# Interface mutations in a minibinder against molybdenum cofactor guanylyltransferase

The target was molybdenum cofactor guanylyltransferase from Flavobacteriaceae, possibly a single domain of the full protein. Its site was a surface of strands and loops bordered by helices, and the binder was a three-helix protein of 82 residues. All structures and binding effects described here were inferred by computation, and none was measured.

Target sequence: MNNPKNITGIILAGGKSSRMGSEKGLVLFKEKPFIQHCIDALQPLVDQIFIVSNNTDYDTFEAIRIEDIIPDSGPIAGLHAGLSHTTTINNLVISCDVPMITSSFLEKLLPYTNKDYDIVQFKVQEKTIPLIALYKKQCVDQCSKLLSNGEKRLRKLVASLNTKTITVSKNEHVFVTNINTITDLKTIANGVDY

Starting binder sequence: DEDEAEYESFLERLEGMDKEELKTFLKIVIKQFKFSARRNGRRIKKAKSPEDRRELIERAIRRLELYRRMLIAILEKLEKLQ

Computed backbone of the complex, before any changes:
């Protein structure tokens, strides 16, 4: 048996939308917090799990909380914080608002851990999904560069690096669906958009 | 060796850290050590064959040794900055 690749899972759970004590990663879906769904999907694939958030409520989960020292500066800042503290070359990054993500879906990224890409992301229906992706630790240098120039858009990071994009079928879009509102929750709980 | 590449990358990162950054990084590496032991323990317990179990144990030992080396390197740098 070959040794598996060393991988850190990074969950981006920072967000100013968590006002009023309603932290998005702590919202329940099927009686579990979003963050726990994400941890469950990552846990069989990775050695370590980081949660990037300044909210200490995340300290109760089986993961290592990493503070985002540049708050309110978008997903590049969160990614920079996570990658700055990981020791692994390969890192699986997901946002906390995808509670239907599965280990099986994320496994589609693992064949690329020994390939010469900085980023491996998914694409569904012509929309790329850089917050469900494999990132090499070396991406941290470009994160720093973009942040110093005031750039907040993750797509600018992705465009500036060697990126592989994996197209997935429309039938699989449920696994990467962000849940951002009570309406989104009701839609997913009823099983379809159609 | 992927573990040695990780250690070399870690040493490069360490060179750029001030005293407060080192203290924060030390706490993170201690947690990595603890969580690595716990996760590997669960994987070893669930191993499907004696051969798989042996490979998981050997990997677990290598990963804990990596974290031990990192902890020592951080502590030595902190001592030099006193």
């Amino acid at each position: 048996m070959n040794n598996p690749k060393n991988i850190t899972g990074i969950i981006l759970a920072g967000g100013k939308s968590s006002r009023m004590g309603s932290e998005k990663g702590l919202v329940l879906f099927k009686e579990k917090p979003f963050i726990q769904h994400c941890i469950d999907a990552l846990q069989p694939l990775v050695d370590q799990i980081f949660i990037v958030s300044n909210n200490t409520d995340y300290d109760t989960f089986e993961a290592i909380r990493i503070e985002d020292i540049i708050p309110d500066s978008g997903p590049i800042a969160g990614l920079h914080a996570g990658l700055s503290h990981t020791t692994t070359i390969n890192n699986l990054v997901i946002s906390c608002d995808v509670p239907m993500i599965t280990s099986s879906f994320l496994e589609k990224l693992l064949p690329y851990t020994n390939k010469d890409y900085d980023i491996v992301q998914f694409k569904v229906q012509e929309k790329t999904i850089p917050l469900i992706a494999l990132y090499k630790k070396q991406c941290v240098d470009q994160c720093s560069k973009l942040l110093s120039n005031g750039e907040k858009r993750l797509r600018k990071l992705v465009a500036s690096l060697n990126t592989k994009t994996i197209t997935v079928s429309k039938n699989e879009h449920v696994f990467v669906t962000n849940i951002n509102t009570i309406t989104d929750l009701k839609t997913i709980a009823n099983g379809v958009d159609y | 060796d992927e573990d040695e590449a990780e250690y070399e990358s870690f040493l490069e990162r360490l060179e750029g850290m001030d005293k407060e950054e080192l203290k924060t990084f030390l706490k993170i590496v201690i947690k990595q050590f603890k969580f690595s032991a716990r996760r590997n323990g669960r994987r070893i317990k669930k191993a499907k064959s004696p051969e798989d179990r042996r490979e998981l144990i050997e990997r677990a030992i290598r990963r804990l040794e990596l974290y031990r080396r990192m902890l020592i390197a951080i502590l030595e740098k902190l001592e030099k900055l006193q």

In the starting model, binder helix 2 crossed the target strands bearing Q48, F50, I64 and I66. Helix 1 lay near target N6, T87 and T88, and helix 3 presented arginines to target D47. A script chose the mutations, and each variant was built on and compared with the template, the best design up to that point.

## The target strands and D47

Where F10V, R13Y and F35Y were made together, predicted affinity fell sharply. The variant could not be placed reliably on the target. In the template, binder F10 had no persistent target contact, R13 only grazed target S84, and F35 lay against target E62, A63 and I64. The added hydroxyl at position 35 may have fitted poorly, or the smaller valine may have loosened the binder's fold, but the effects could not be separated.

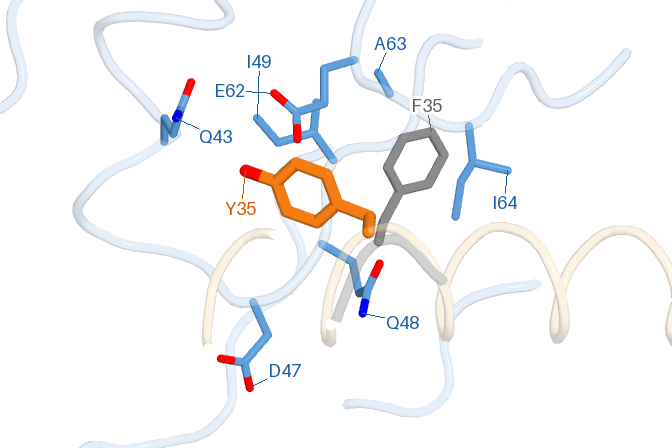
F35Y near target E62, A63 and I64, with the old side chain in gray, the new one in orange and target residues in blue. Throughout, dashed lines are the polar contacts of just the one model drawn; only those that persist from model to model count as bonds in the text.

Benchmarked against the template, the R59E variant ranked far lower for predicted binding. Binder R59 had formed a salt bridge with target D47, hydrogen-bonded to target N6 and rested against target P4. No dependable pose emerged with glutamate, which probably replaced the attraction to D47 with repulsion.

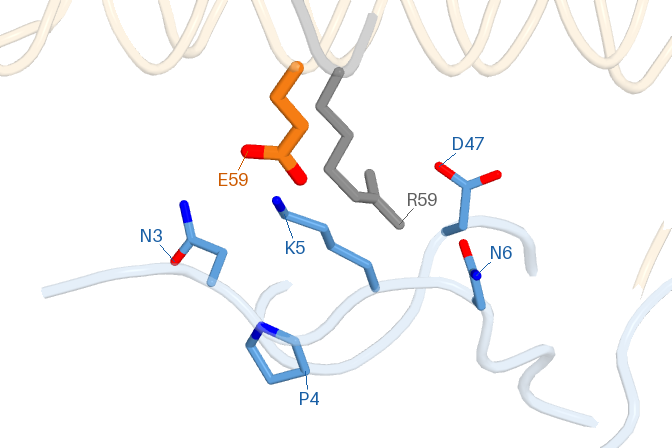
R59E with target P4, N6 and D47.

## Around target H85 and the N-terminal loop

The F25Y variant was expected to bind more strongly than the template. Binder F25 had leaned on target H85, whereas Y25 held no consistent target contact in this model. Elsewhere, binder I28 moved from target H85 to I64, binder R39 gained a hydrogen bond to target Q43, and binder M70 lost contact with target T87. Tyrosine keeps the aromatic ring and adds a hydroxyl suited to a polar edge, but these contacts did not clearly explain the gain. The variant became the template.

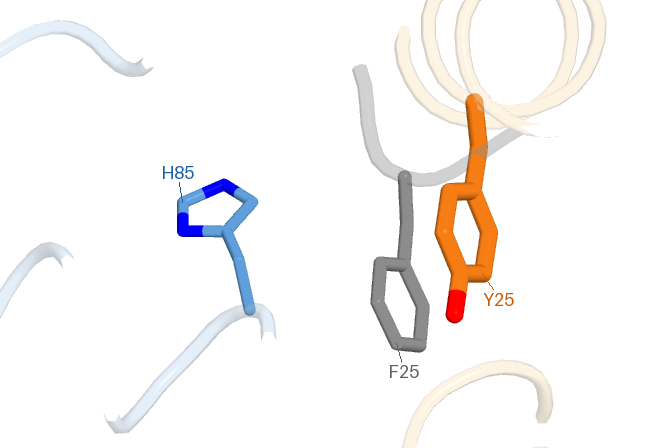
F25Y beside target H85.

Where E55A was made, computed affinity was essentially preserved. Neither glutamate nor alanine at this helix 3 position engaged the target persistently, which probably explains the tolerance. A new salt bridge between binder R43 and target D47 brought no evident benefit, and the template was retained.

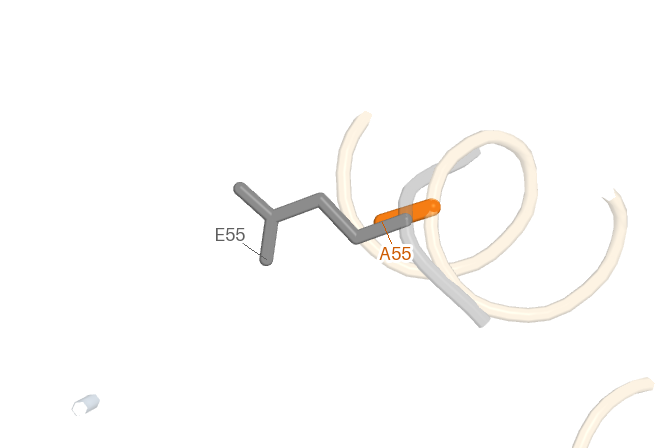
E55A, with no target residue close enough to be drawn.

The E2Q variant ranked about equally with the template for predicted binding. Binder E2, at the start of helix 1, had lain against target N6. Glutamine only brushed that residue, while binder L56 gained contact with target P4. The charge at position 2 appeared to matter little, and the mutation was not kept.

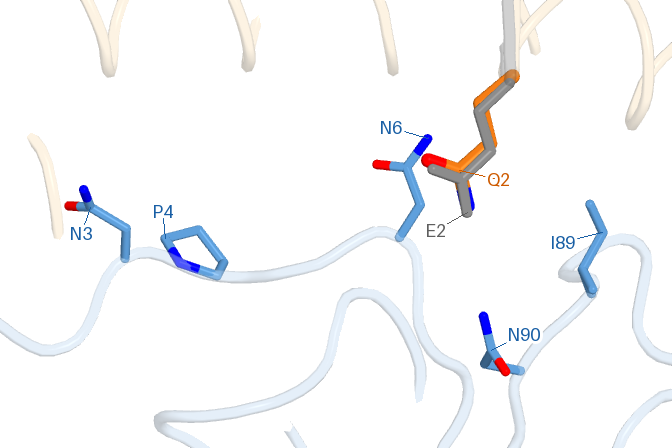
E2Q near target N3, P4 and N6.

The R63Y variant was predicted to bind far more weakly than the template. Binder R63, on helix 3, had contacted target N6 and formed a salt bridge with target D47. The variant had no well-defined placement, presumably because a rigid, neutral ring could not replace a flexible cation beside the aspartate.

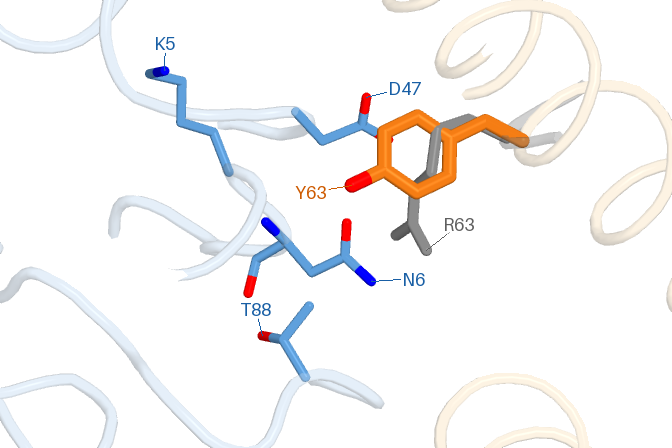
R63Y with target K5, N6 and D47.

## The target loop from T87 to I89

Where E6D was made, modelled affinity climbed. Binder E6 had hydrogen-bonded to target N6 and T87 and lain against target T87 and T88. The shorter aspartate kept the T88 contact and instead hydrogen-bonded to the backbone of target I89. Further along helix 1, binder S9 met target I89, and binder R13 left the backbone of target S84 to contact K137 and form a salt bridge with D141. The shorter acid may have let the helix settle more favorably along the loop. E6D was carried forward.

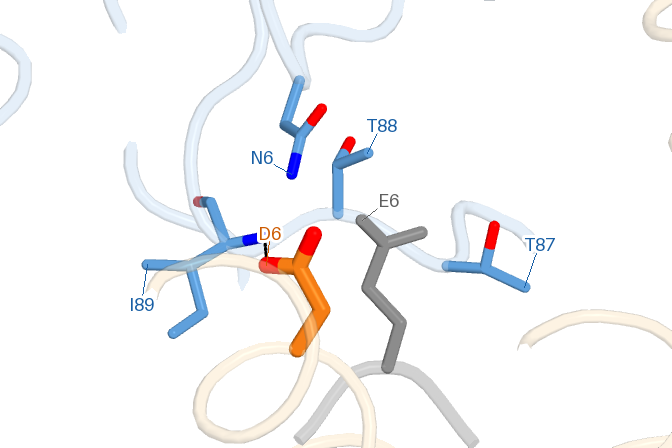
E6D with target N6, T87, T88 and I89.

Against this template, the M70I variant ranked about level for predicted binding. Both methionine and isoleucine at this helix 3 position contacted target T87, suggesting that either hydrophobic shape was adequate. Added contacts elsewhere, including binder I28 with target F50, gave no clear advantage, and methionine was retained.

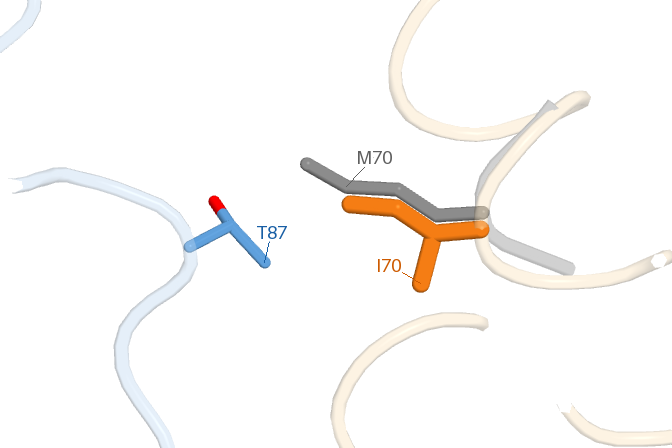
M70I beside target T87.

The A5W variant was expected to bind much more weakly than the template. Binder A5 had only skimmed target I89, and with tryptophan no reliable complex was obtained. The large indole may have lacked room between helix 1 and the loop.

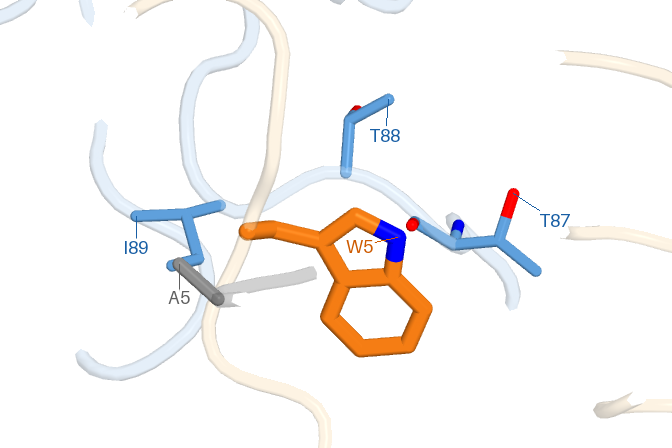
A5W near target T87, T88 and I89.

## Target D47, E62 and the adjoining loops

Where R42D, K46Y and R63F were combined, predicted affinity dropped steeply. The binder's position became uncertain. In the template, binder R42 had paired with target E62, and R63 had paired with target D47 and hydrogen-bonded to target N6, while K46 had no lasting contact. Removing both salt bridges and placing an acid near E62 was a plausible cause, although no mutation was isolated.

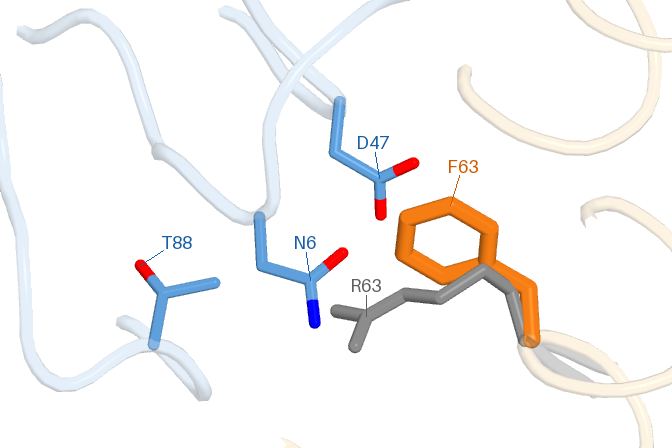
R63F with target N6, D47 and T88.

The variant carrying R39Y, A47S and R63N ranked far below the template for computed binding. It also lacked a trustworthy pose. Binder R39 had hydrogen-bonded to target Q43 and the backbone of target D47, whereas binder A47 sat in a loop without sustained target contact. Asparagine at position 63 could still donate hydrogen bonds but lacked arginine's reach and charge. The result was consistent with a need for R63, though the other mutations may have contributed.

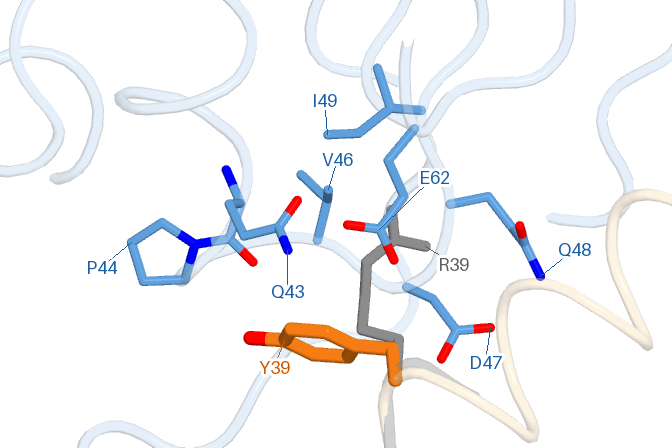
R39Y near target Q43, V46, D47 and E62.

The D6H variant was predicted to show far weaker binding than the template. Binder D6 had contacted target T88 and bonded to the backbone of target I89, and no convincing arrangement was found with histidine. Together with the earlier glutamate comparison, this suggested that a compact carboxylate fitted the loop better than a longer acid or an imidazole ring.

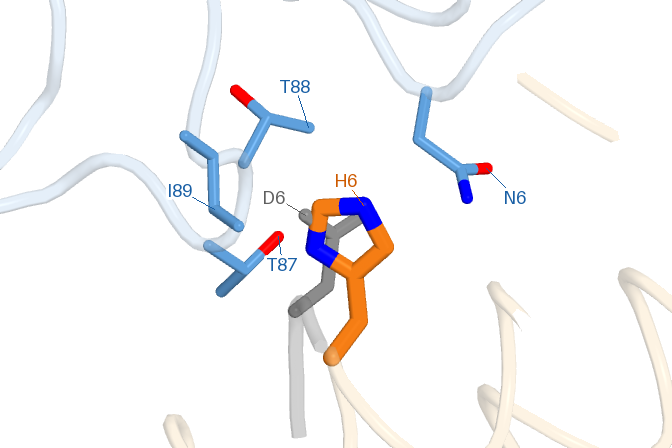
D6H with target N6, T87, T88 and I89.

## Helices 1 and 2 across the site

Where R13L, F35M and L56H were introduced together, computed affinity fell a long way. Binder L13 lost arginine's contact with target K137 and salt bridge to D141, and only skirted target S84 to T87. Binder M35 kept contact with target E62 but not A63 or I64, while H56, like leucine, merely grazed target N3. The bond from binder D6 to the target I89 backbone also disappeared. Weaker anchoring of both helices probably contributed, but the mutations' shares were unresolved.

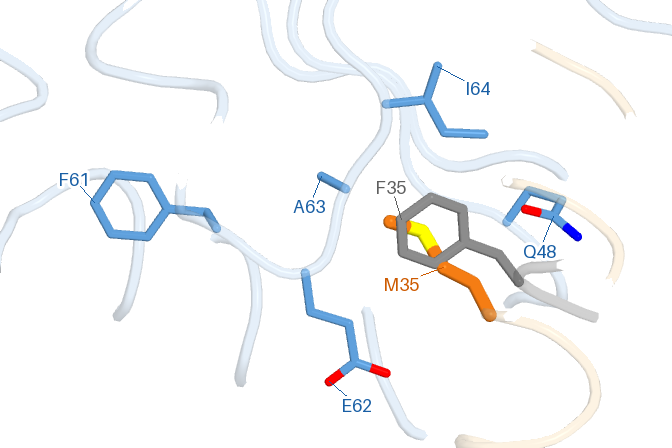
F35M with target E62, A63 and I64.

The variant with S9D, R38K and R43V ranked lower than the template for predicted binding. Binder D9 still met target I89, and K38 lost arginine's marginal contact with target E62. Binder V43 remained against target P4 but lacked arginine's hydrogen bonds to the backbone of target Q43 and V46. Binder R39 also lost its bond to the target D47 backbone. These losses offered a likely explanation, although a new charge beside the hydrophobic I89 could also have counted.

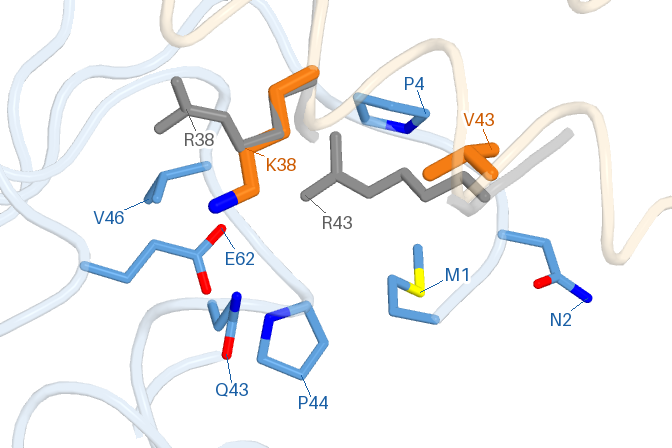
R43V and R38K with target P4, Q43, V46 and E62.

The Y25V variant was expected to bind far less strongly than the template. In the current template, binder Y25 lay against target H85 and T87 and hydrogen-bonded to the backbone of target T86. Valine left the complex poorly defined. Since phenylalanine had supported a pose, loss of the ring probably mattered beyond loss of the hydroxyl.

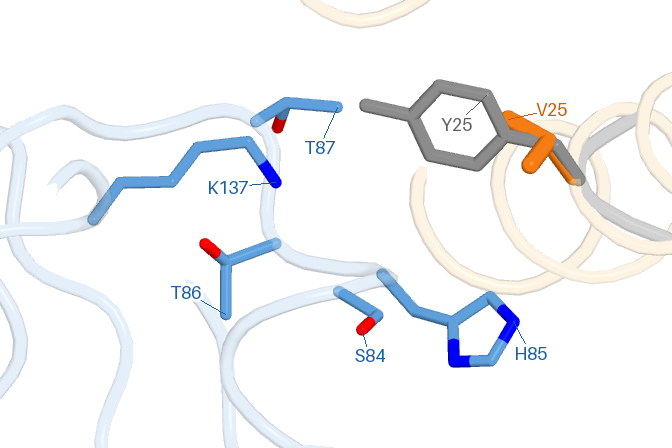
Y25V near target H85, T86 and T87.

Where R13Y, T24H and E55A were combined, predicted affinity rose. Binder Y13 exchanged the salt bridge to target D141 for a hydrogen bond and lay against target K137, V140 and D141. Binder H24 rested on and hydrogen-bonded to target H85, which threonine had scarcely reached, and A55 only brushed target N3. E55A alone had been neutral on an earlier template, so the two rings were the likelier contributors, though neither was isolated. R13Y had also appeared in the first variant, so its effect evidently depended on, or was masked by, the surrounding sequence. All three mutations entered the template.

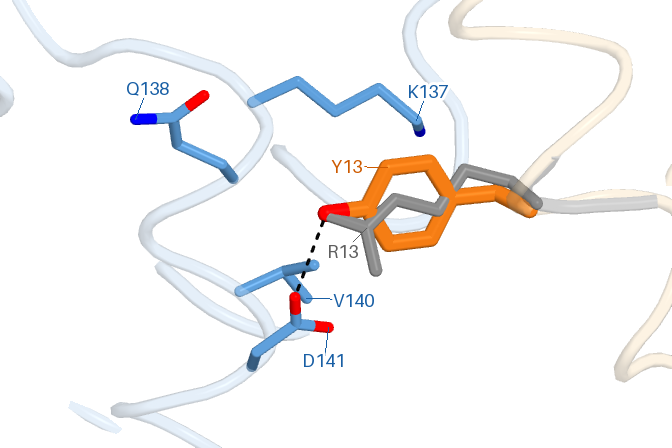
R13Y with target K137, Q138, V140 and D141.

Benchmarked against this template, the F35T variant ranked far lower for modelled binding. Binder F35 had covered target E62, A63 and I64, and the threonine variant could not be positioned with confidence. The small, polar side chain probably left that surface uncovered.

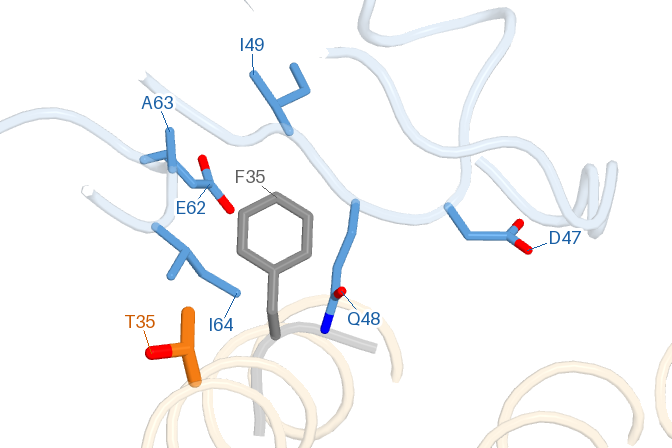
F35T with target E62, A63 and I64.

The I28Y variant was predicted to bind much more weakly than the template. Binder I28 had nestled against target I64, I66 and H85. No settled pose was obtained with tyrosine, which was probably too long and polar for this largely hydrophobic patch.

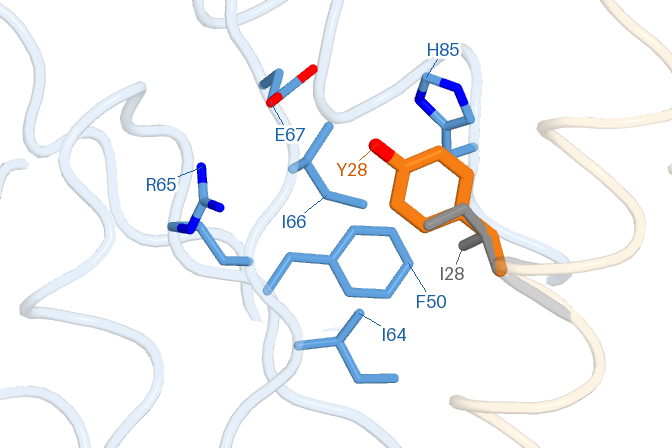
I28Y near target F50, I64, I66 and H85.

## The interface as a whole

The best design carried E6D, R13Y, T24H, F25Y and E55A. It ranked far above the starting binder for predicted binding, and its interface was modelled with confidence.

Final binder sequence: DEDEADYESFLEYLEGMDKEELKHYLKIVIKQFKFSARRNGRRIKKAKSPEDRRALIERAIRRLELYRRMLIAILEKLEKLQ

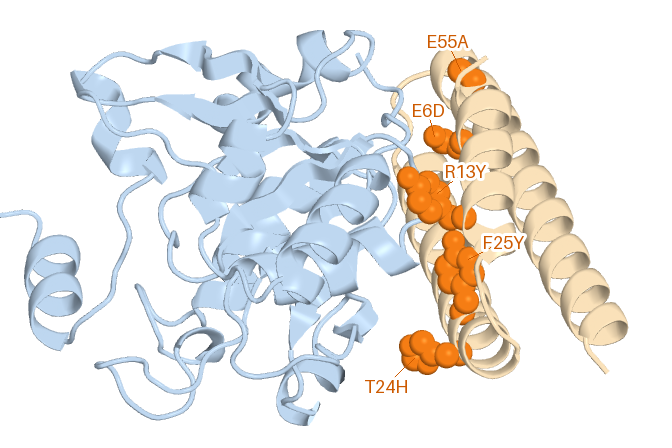
The final complex, with the target in pale blue, the binder in pale orange and side chains that differ from the start as orange spheres.

On binder helix 2, the predictions favored a compact hydrophobe at position 28 against target I64 and I66, and phenylalanine at 35 over target E62 to I64. Between them, binder Q32 contacted target Q48 and F50 and hydrogen-bonded to target T87, but was never varied. Near target H85, tyrosine was favored at binder position 25, and histidine at 24 was supported as part of a combination.

The polar parts of the site favored binder arginines at 59 and 63 facing target D47. Evidence for binder R39, R42 and R43, near target Q43, E62 and V46, came only from combined mutations. On helix 1, the predictions preferred aspartate at 6 against the target I89 backbone and, again in combination, tyrosine at 13 beside target K137 to D141. Binder positions 2, 55 and 70 tolerated the substitutions tried.

The predictions argued against removing or reversing the positive charge facing target D47, placing bulky rings at binder positions 5, 6 or 28, and replacing the rings at 25 or 35 with small side chains.